# Fitting a nanobody to the strands and loops of a Burkholderiaceae periplasmic protein

This site posed a problem of mixed chemistry. Its strands displayed nonpolar side chains beside a histidine, a glutamate and backbone groups available for hydrogen bonding, with a polar loop nearby. A binder had to cover the greasy parts without leaving buried polar atoms unpaired.

The target was a periplasmic protein from Burkholderiaceae, possibly a single domain of it, and the binder was a 118-residue nanobody. All structures and binding effects here were computed, and none was tested by experiment.

Target sequence: MIITFASQPPVYQGDVPSLTFAAFADGEHIACTISAEALEDHFGAASWREEDLQQAFESHRSSIEGAAEHVLSRVGGTSTSVMLRSGFFRFREARAQTSSSRA

Starting nanobody: QVQLVESGGGLVQAGGSLRLSCVVSGSITRPYVMGWYRQAPGKQRELVAAIDTYGGTQYVDSVKGRFTISKDNAKKTVYLQMNSLKPEDTADYFCNLLLITPSGRHVWGQGTQVTVSS

The two are predicted to dock like this:
């Protein structure tokens, strides 16, 4: 599966505190969302204010897009949306620690 | 309510050109991404080209160098310029809008037929 991402800044959703961005997955547009909690807990967002979430996203764009790519690859590309929450990233960190020492 | 209306399809000989238009009507208060999809008889619908709010574009490999997506924000119109057309390009072409929200809703046009004869 070939996955690319729109280059535009992610879109802030204040009522569901999150950022949403677009992926192009093998002949399909898909919305991908990362929660404010995940940005704060795993990507260094200073607060849940839009500007702080945007900065955290842009500072870690390739990592966040890589996580979205991983999820999209597992669900096959028939999904219309993907949500990345803090729990997903906690699982990835736990798996990384079992294979190497935490730095 | 948002509606997409395609036009510009038709019959063309191989090697020829067509320009498709997609007019966006209604109010959109949220950011979105536009794209052109196509569906040939008996095949799955596939994204052909996409354009984002900042003008960034994406193409599938089979149309790179031949097709160009563009937009005119004043006219609320997205274009697909199709050059060097091949019989394999024969399909229904659909304009699509993806709302950039957690639900990820698509809005579809009704389609315009492109037929490329050899």
């Amino acid at each position: 599966m070939i996955i690319t991402f729109a280059s535009q800044p992610p879109v802030y959703q204040g009522d569901v505190p999150s950022l949403t961005f677009a992926a192009f997955a093998d002949g399909e547009h898909i919305a991908c969302t990362i929660s404010a909690e995940a940005l704060e807990d795993h990507f260094g967002a200073a607060s849940w204010r839009e500007e702080d979430l945007q900065q955290a996203f842009e500072s870690h764009r390739s990592s966040i897009e890589g996580a979205a790519e991983h999820v999209l690859s597992r669900v096959g590309g028939t999904s219309t949306s993907v949500m990345l929450r803090s729990g997903f990233f906690r699982f990835r960190e736990a798996r990384a620690q079992t294979s190497s020492s935490r730095a | 309510q948002v509606q997409l209306v395609e036009s510009g399809g038709g019959l063309v000989q191989a090697g020829g050109s067509l320009r498709l238009s997609c007019v966006v009507s209604g109010s959109i208060t949220r950011p979105y991404v536009m794209g052109w999809y196509r569906q040939a008889p008996g095949k799955q619908r596939e994204l052909v080209a996409a354009i984002d709010t900042y003008g960034g574009t994406q193409y599938v490999d089979s149309v790179k160098g031949r097709f160009t997506i563009s937009k005119d924000n004043a006219k609320k119109t997205v274009y697909l310029q199709m050059n060097s057309l091949k019989p394999e390009d024969t399909a229904d072409y659909f304009c699509n809008l993806l709302l950039i929200t957690p639900s990820g809703r698509h809005v579809w046009g009704q389609g315009t037929q492109v037929t490329v004869s050899s």

Numbering runs sequentially along each chain, without an antibody scheme. Every change was made in the binder, and each candidate was built on and compared with the running best.

## CDR1 and the target's F24 and H29

G35→E was strongly disfavored by the calculation. The CDR1 glycine had only grazed target H29, and with glutamate the complex could not be modeled reliably. A long, charged side chain may not have fitted where there had been only a hydrogen. The starting design remained the running best.

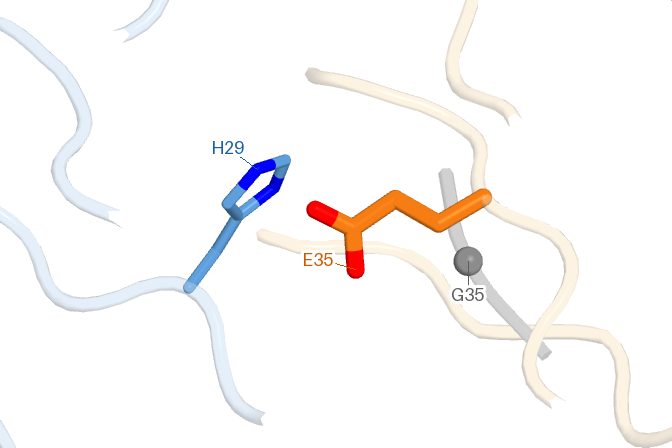
G35→E beside target H29, with the old side chain in gray, the new one in orange and target residues in blue. Throughout, dashed lines are the polar contacts of just the one model drawn; the description keeps to bonds found in a majority of the models.

V33→Q + T53→V was predicted to bind far worse and was dropped. Binder V33 had rested against target F24 and H29, while the backbone of T53, in CDR2, had hydrogen-bonded to target Q8. No trustworthy binding arrangement emerged. One change put an amide against an aromatic patch and the other removed a hydroxyl, but their effects could not be separated.

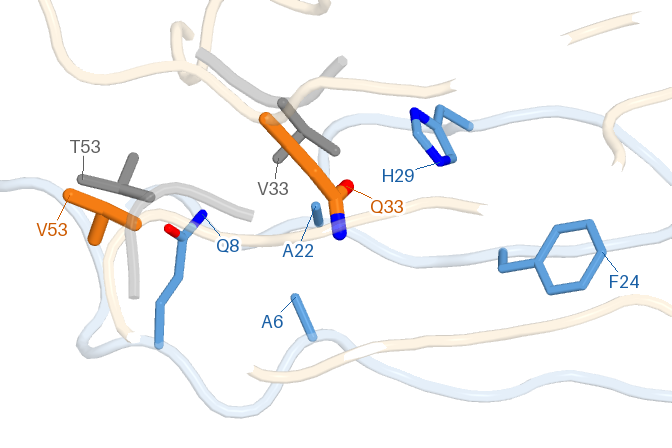
V33→Q + T53→V among target A6, Q8, A22, F24 and H29.

V33→L left predicted binding about the same, so valine stayed. Leucine still lay against target H29 but lost F24, as did binder A50. The position apparently accepted a larger aliphatic residue without gaining from it.

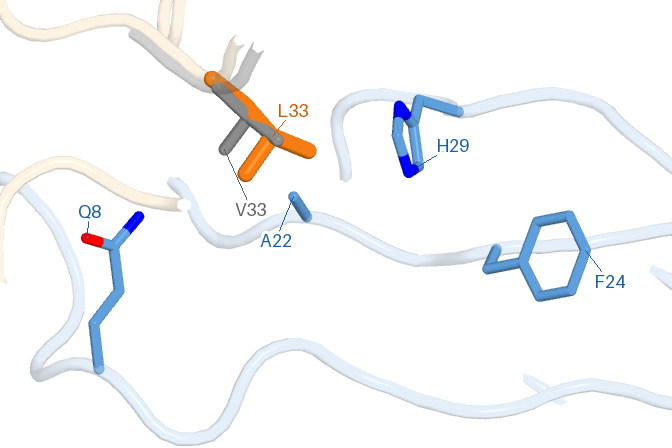
V33→L with target Q8, A22, F24 and H29.

## CDR3 along the target strands

For M34→T + I100→Y, the calculation gave a much worse result, and neither change was kept. Binder M34 had been barely in reach of target H29. I100 had nestled against target V11 and T20, with its backbone hydrogen-bonded to Q13. The candidate had no dependable docked structure. Tyrosine might have crowded that spot, or losing methionine might have disturbed the nanobody's core.

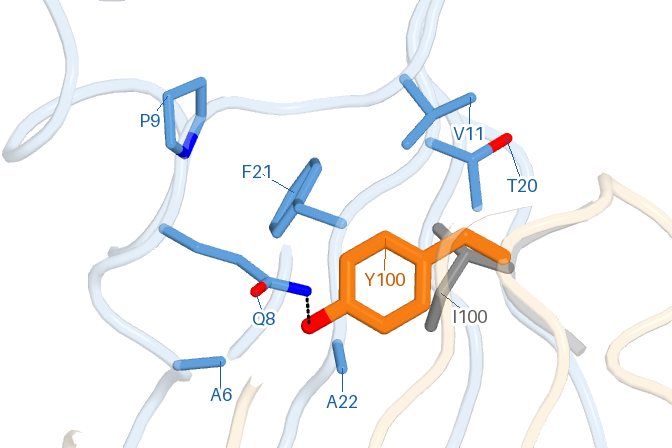
I100→Y near target V11, T20, F21 and A22.

T101→Q was also heavily disfavored and discarded. The threonine had made only glancing contact with target Q13, T20 and A31, yet its replacement left the binding mode uncertain. Such light contacts did not explain the loss, though a β-branched residue may have helped shape CDR3.

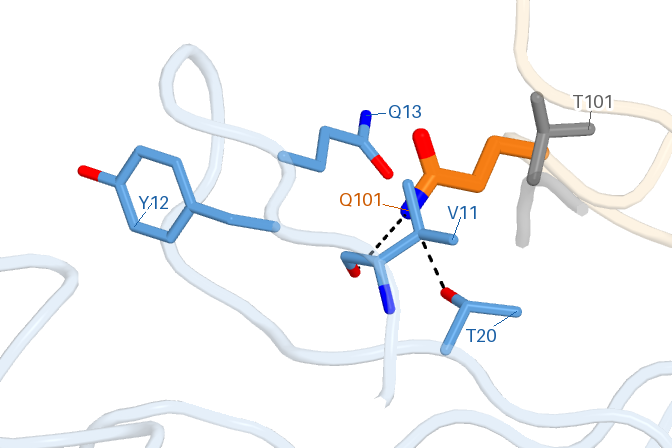
T101→Q near target V11, Y12, Q13 and T20.

L98→M + H106→K was predicted to bind better and became the running best. Leucine had touched target H29 and I30, and the longer, more flexible methionine reached A22 and A31 as well. Lysine preserved the histidine's contact with target H29, including the hydrogen bond to its backbone, and added a salt bridge to E28.

In the framework, binder Y37 gained contact with target G27 and H29, while L47 lost side-chain contact there. Binder T53 also lost its backbone hydrogen bond to Q8. Broader nonpolar coverage and the new charge pair were both plausible benefits, but neither change was tried alone.

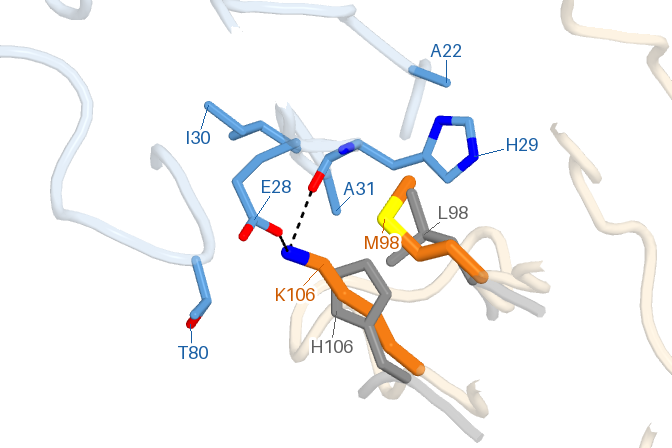
L98→M + H106→K against target A22, E28, H29, I30 and A31.

With M98→K, predicted binding fell sharply, and methionine was retained. No reliable complex was found to replace the one in which M98 covered target A22, H29, I30 and A31. Lysine has a similar reach, so the likely problem was bringing its charged tip into a largely nonpolar patch.

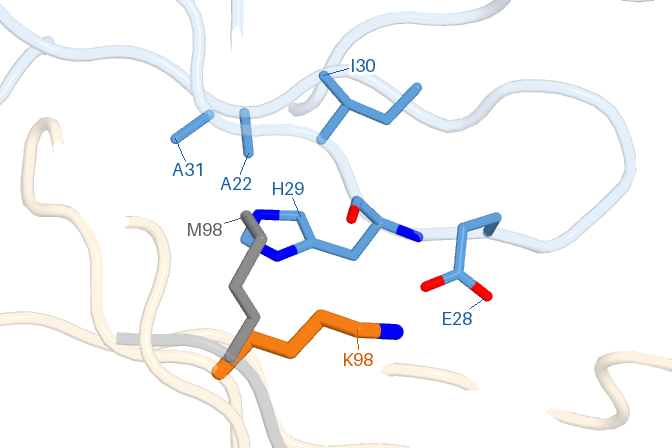
M98→K with target A22, E28, H29, I30 and A31.

## CDR1 and CDR2 around the target's Q8 and V11

Y54→S made little difference to the calculation and was not adopted. Tyrosine had leaned on target Q8 and P9, whereas serine touched only Q8. Among other shifts, binder D52 gained a hydrogen bond to the backbone of target S7, and binder R45 lost a salt bridge to E28. The aromatic ring appeared dispensable.

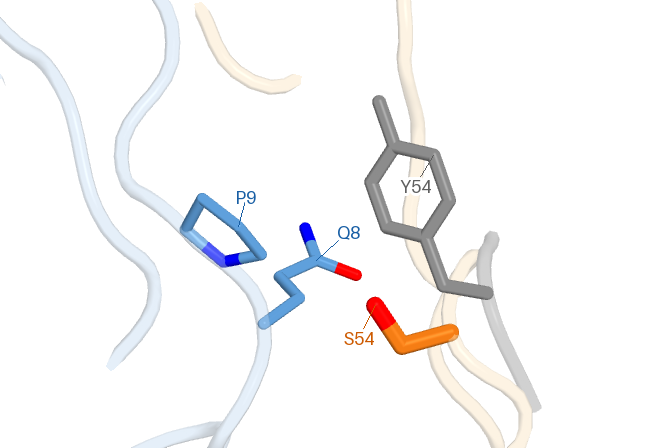
Y54→S beside target Q8 and P9.

P31→T was favored by the calculation and was carried forward. Both residues sat against target V11, so the visible gains lay elsewhere. Binder V33 reached target A22, L47 formed a main-chain hydrogen bond with D26, and T53 recovered its backbone bond to Q8. Releasing proline's constraint while keeping a compact side chain may have let CDR1 settle better.

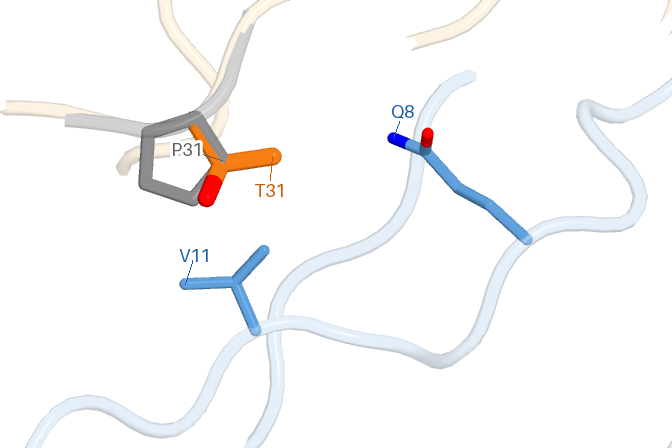
P31→T with target Q8 and V11.

Y54→L improved predicted binding and gave the next running best. Like serine, leucine kept contact with target Q8 and gave up P9. Binder Y37 exchanged a hydrogen bond with target H29 for one with E28, and L47 paired its backbone with that of G27, although V33 lost F24. A medium-sized aliphatic group may have covered Q8 better than serine while taking less room than tyrosine. Serine had been tried before P31→T, however, so that comparison was indirect.

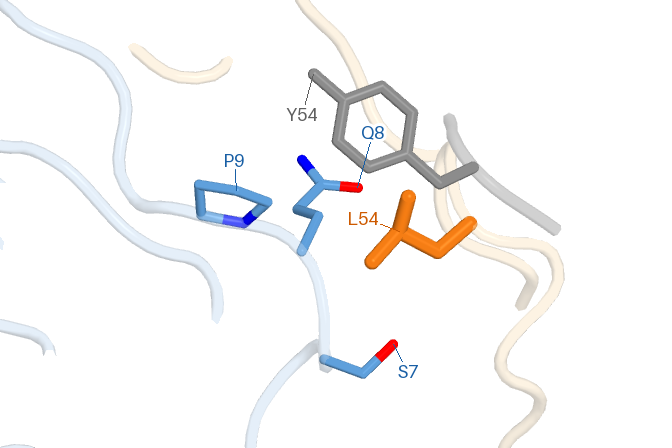
Y54→L next to target S7, Q8 and P9.

## The central face from the target's F24 to A31

A50→R was predicted to bind much worse and was set aside. Arginine kept the alanine's contacts with target F24 and H29 and even added a hydrogen bond to T4. But binder Y37 lost its hold on target E28, bonding to the G27 backbone instead, and L47 lost its main-chain bond to G27. The long side chain probably displaced the neighboring framework, at a cost its new bond could not repay.

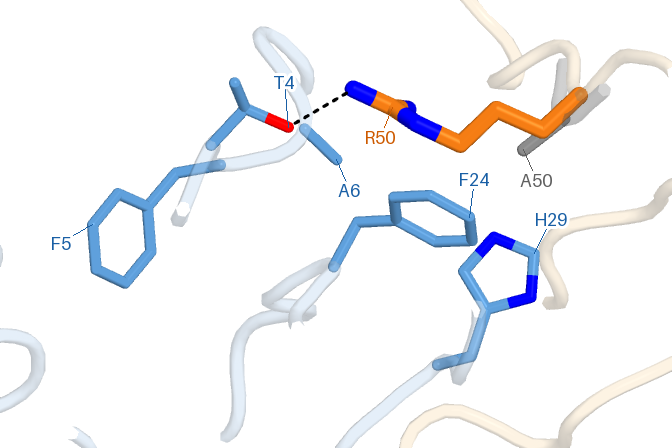
A50→R among target T4, F5, A6, F24 and H29.

The calculation strongly disfavored Y59→F + M98→Q, so the running best stood. Binder Y59 had only brushed target F24, and phenylalanine made no consistent contact. Glutamine at 98 stayed against target H29 and hydrogen-bonded to its backbone, but let go of A22, I30 and A31. The bonds from binder Y37 to E28 and from L47 to G27 also disappeared. Lost nonpolar coverage at 98 would agree with the lysine result, although Y59→F could have contributed.

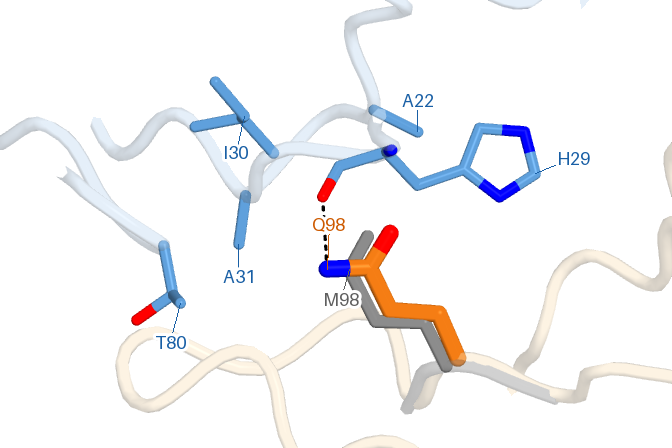
M98→Q with target A22, H29, I30 and A31.

## The rim formed by CDR1 and CDR2

T29→D was essentially neutral in the calculation and was not kept. Neither residue made lasting contact with the target, so the added charge presumably faced solvent.

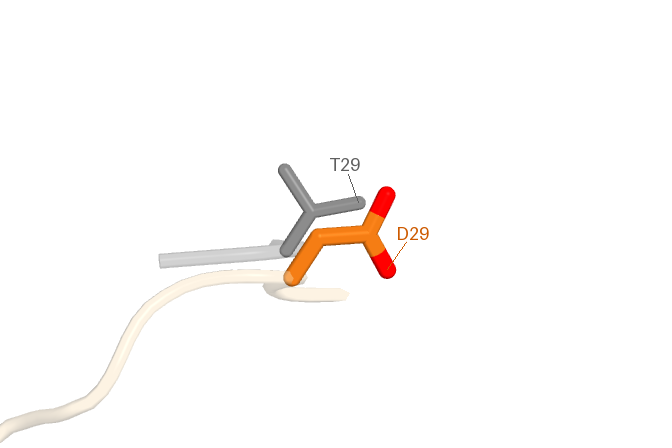
T29→D, with no target residue close enough to be drawn.

Predicted binding hardly moved with G56→K, and glycine remained. It had skimmed target S7, whereas lysine lay against S7 and hydrogen-bonded to the F5 backbone. Binder L54 reached S7 too. These additions may have just offset the cost of ordering a flexible side chain and removing its water.

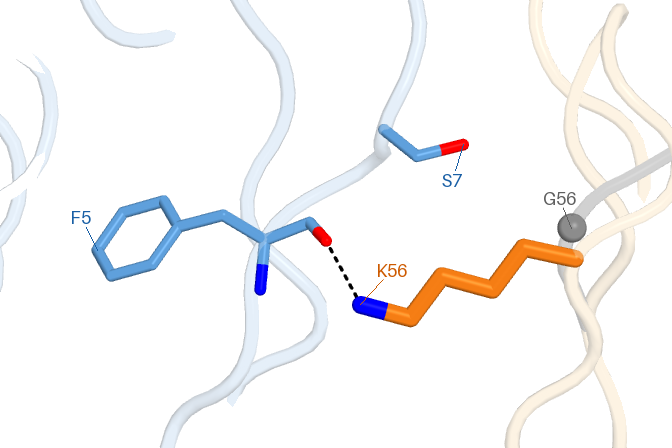
G56→K beside target F5 and S7.

T31→Y came out far worse in predicted binding and was rejected. Tyrosine still touched target V11, as threonine had. Across the interface, however, binder Y37 lost its hydrogen bond to E28, and L47 came away from E28 and H29. Since the compact proline and threonine had both been accommodated, the bulky ring may have tilted the nanobody.

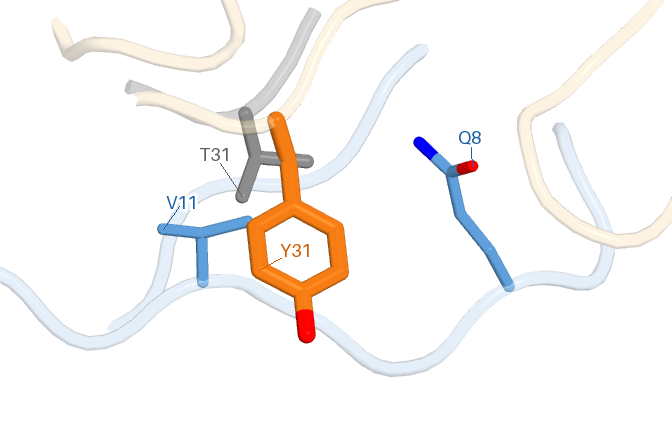
T31→Y with target Q8 and V11.

T53→Y was disfavored by a wide margin, leaving the running best unchanged. Threonine had rested against target Q8 and hydrogen-bonded to it through both backbone and side chain. Tyrosine kept the contact and the backbone bond but lost the side-chain bond, probably because its hydroxyl sat too far out. Binder V33 also lost A22, and the Y37–E28 and L47–G27 bonds broke.

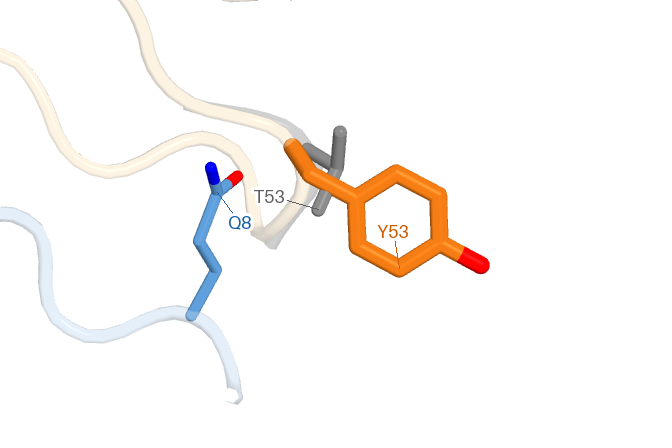
T53→Y beside target Q8.

## What this target wants from a binder

The best design carried P31→T + Y54→L + L98→M + H106→K. It was predicted to bind far better than the start, with a confidently modeled interface.

Final nanobody: QVQLVESGGGLVQAGGSLRLSCVVSGSITRTYVMGWYRQAPGKQRELVAAIDTLGGTQYVDSVKGRFTISKDNAKKTVYLQMNSLKPEDTADYFCNLMLITPSGRKVWGQGTQVTVSS

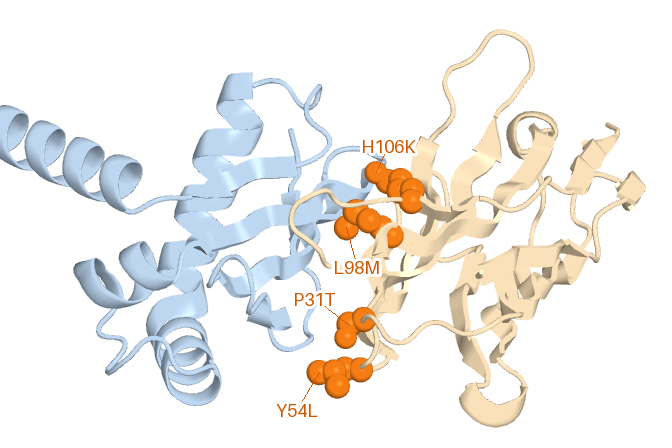
The whole final complex, with the target in pale blue, the binder in pale orange and the side chains that differ from the start as orange spheres.

In CDR3, the predictions favor a flexible nonpolar residue at 98, covering target A22, H29, I30 and A31, together with lysine at 106 paired to E28. Binder I100 adds nonpolar contact with target V11, T20 and F21, and a backbone bond to Q13.

In CDR1 and CDR2, they favor modest side chains: threonine at 31 against target V11, valine or leucine at 33 and alanine at 50 near H29, and threonine at 53 with leucine at 54 against Q8. The framework matters as well, since binder Y37 and L47 grip the target's G27–H29 stretch, and that grip weakened in every strongly disfavored candidate whose contacts could be read.

The predictions argue against charge at 98 and probably an amide there, against large residues at 31, 35, 50 and 53, and against glutamine at 101. Binder positions 29 and 56 appear tolerant but offered no gain. A new hydrogen bond was not enough on its own, particularly when the existing fit suffered.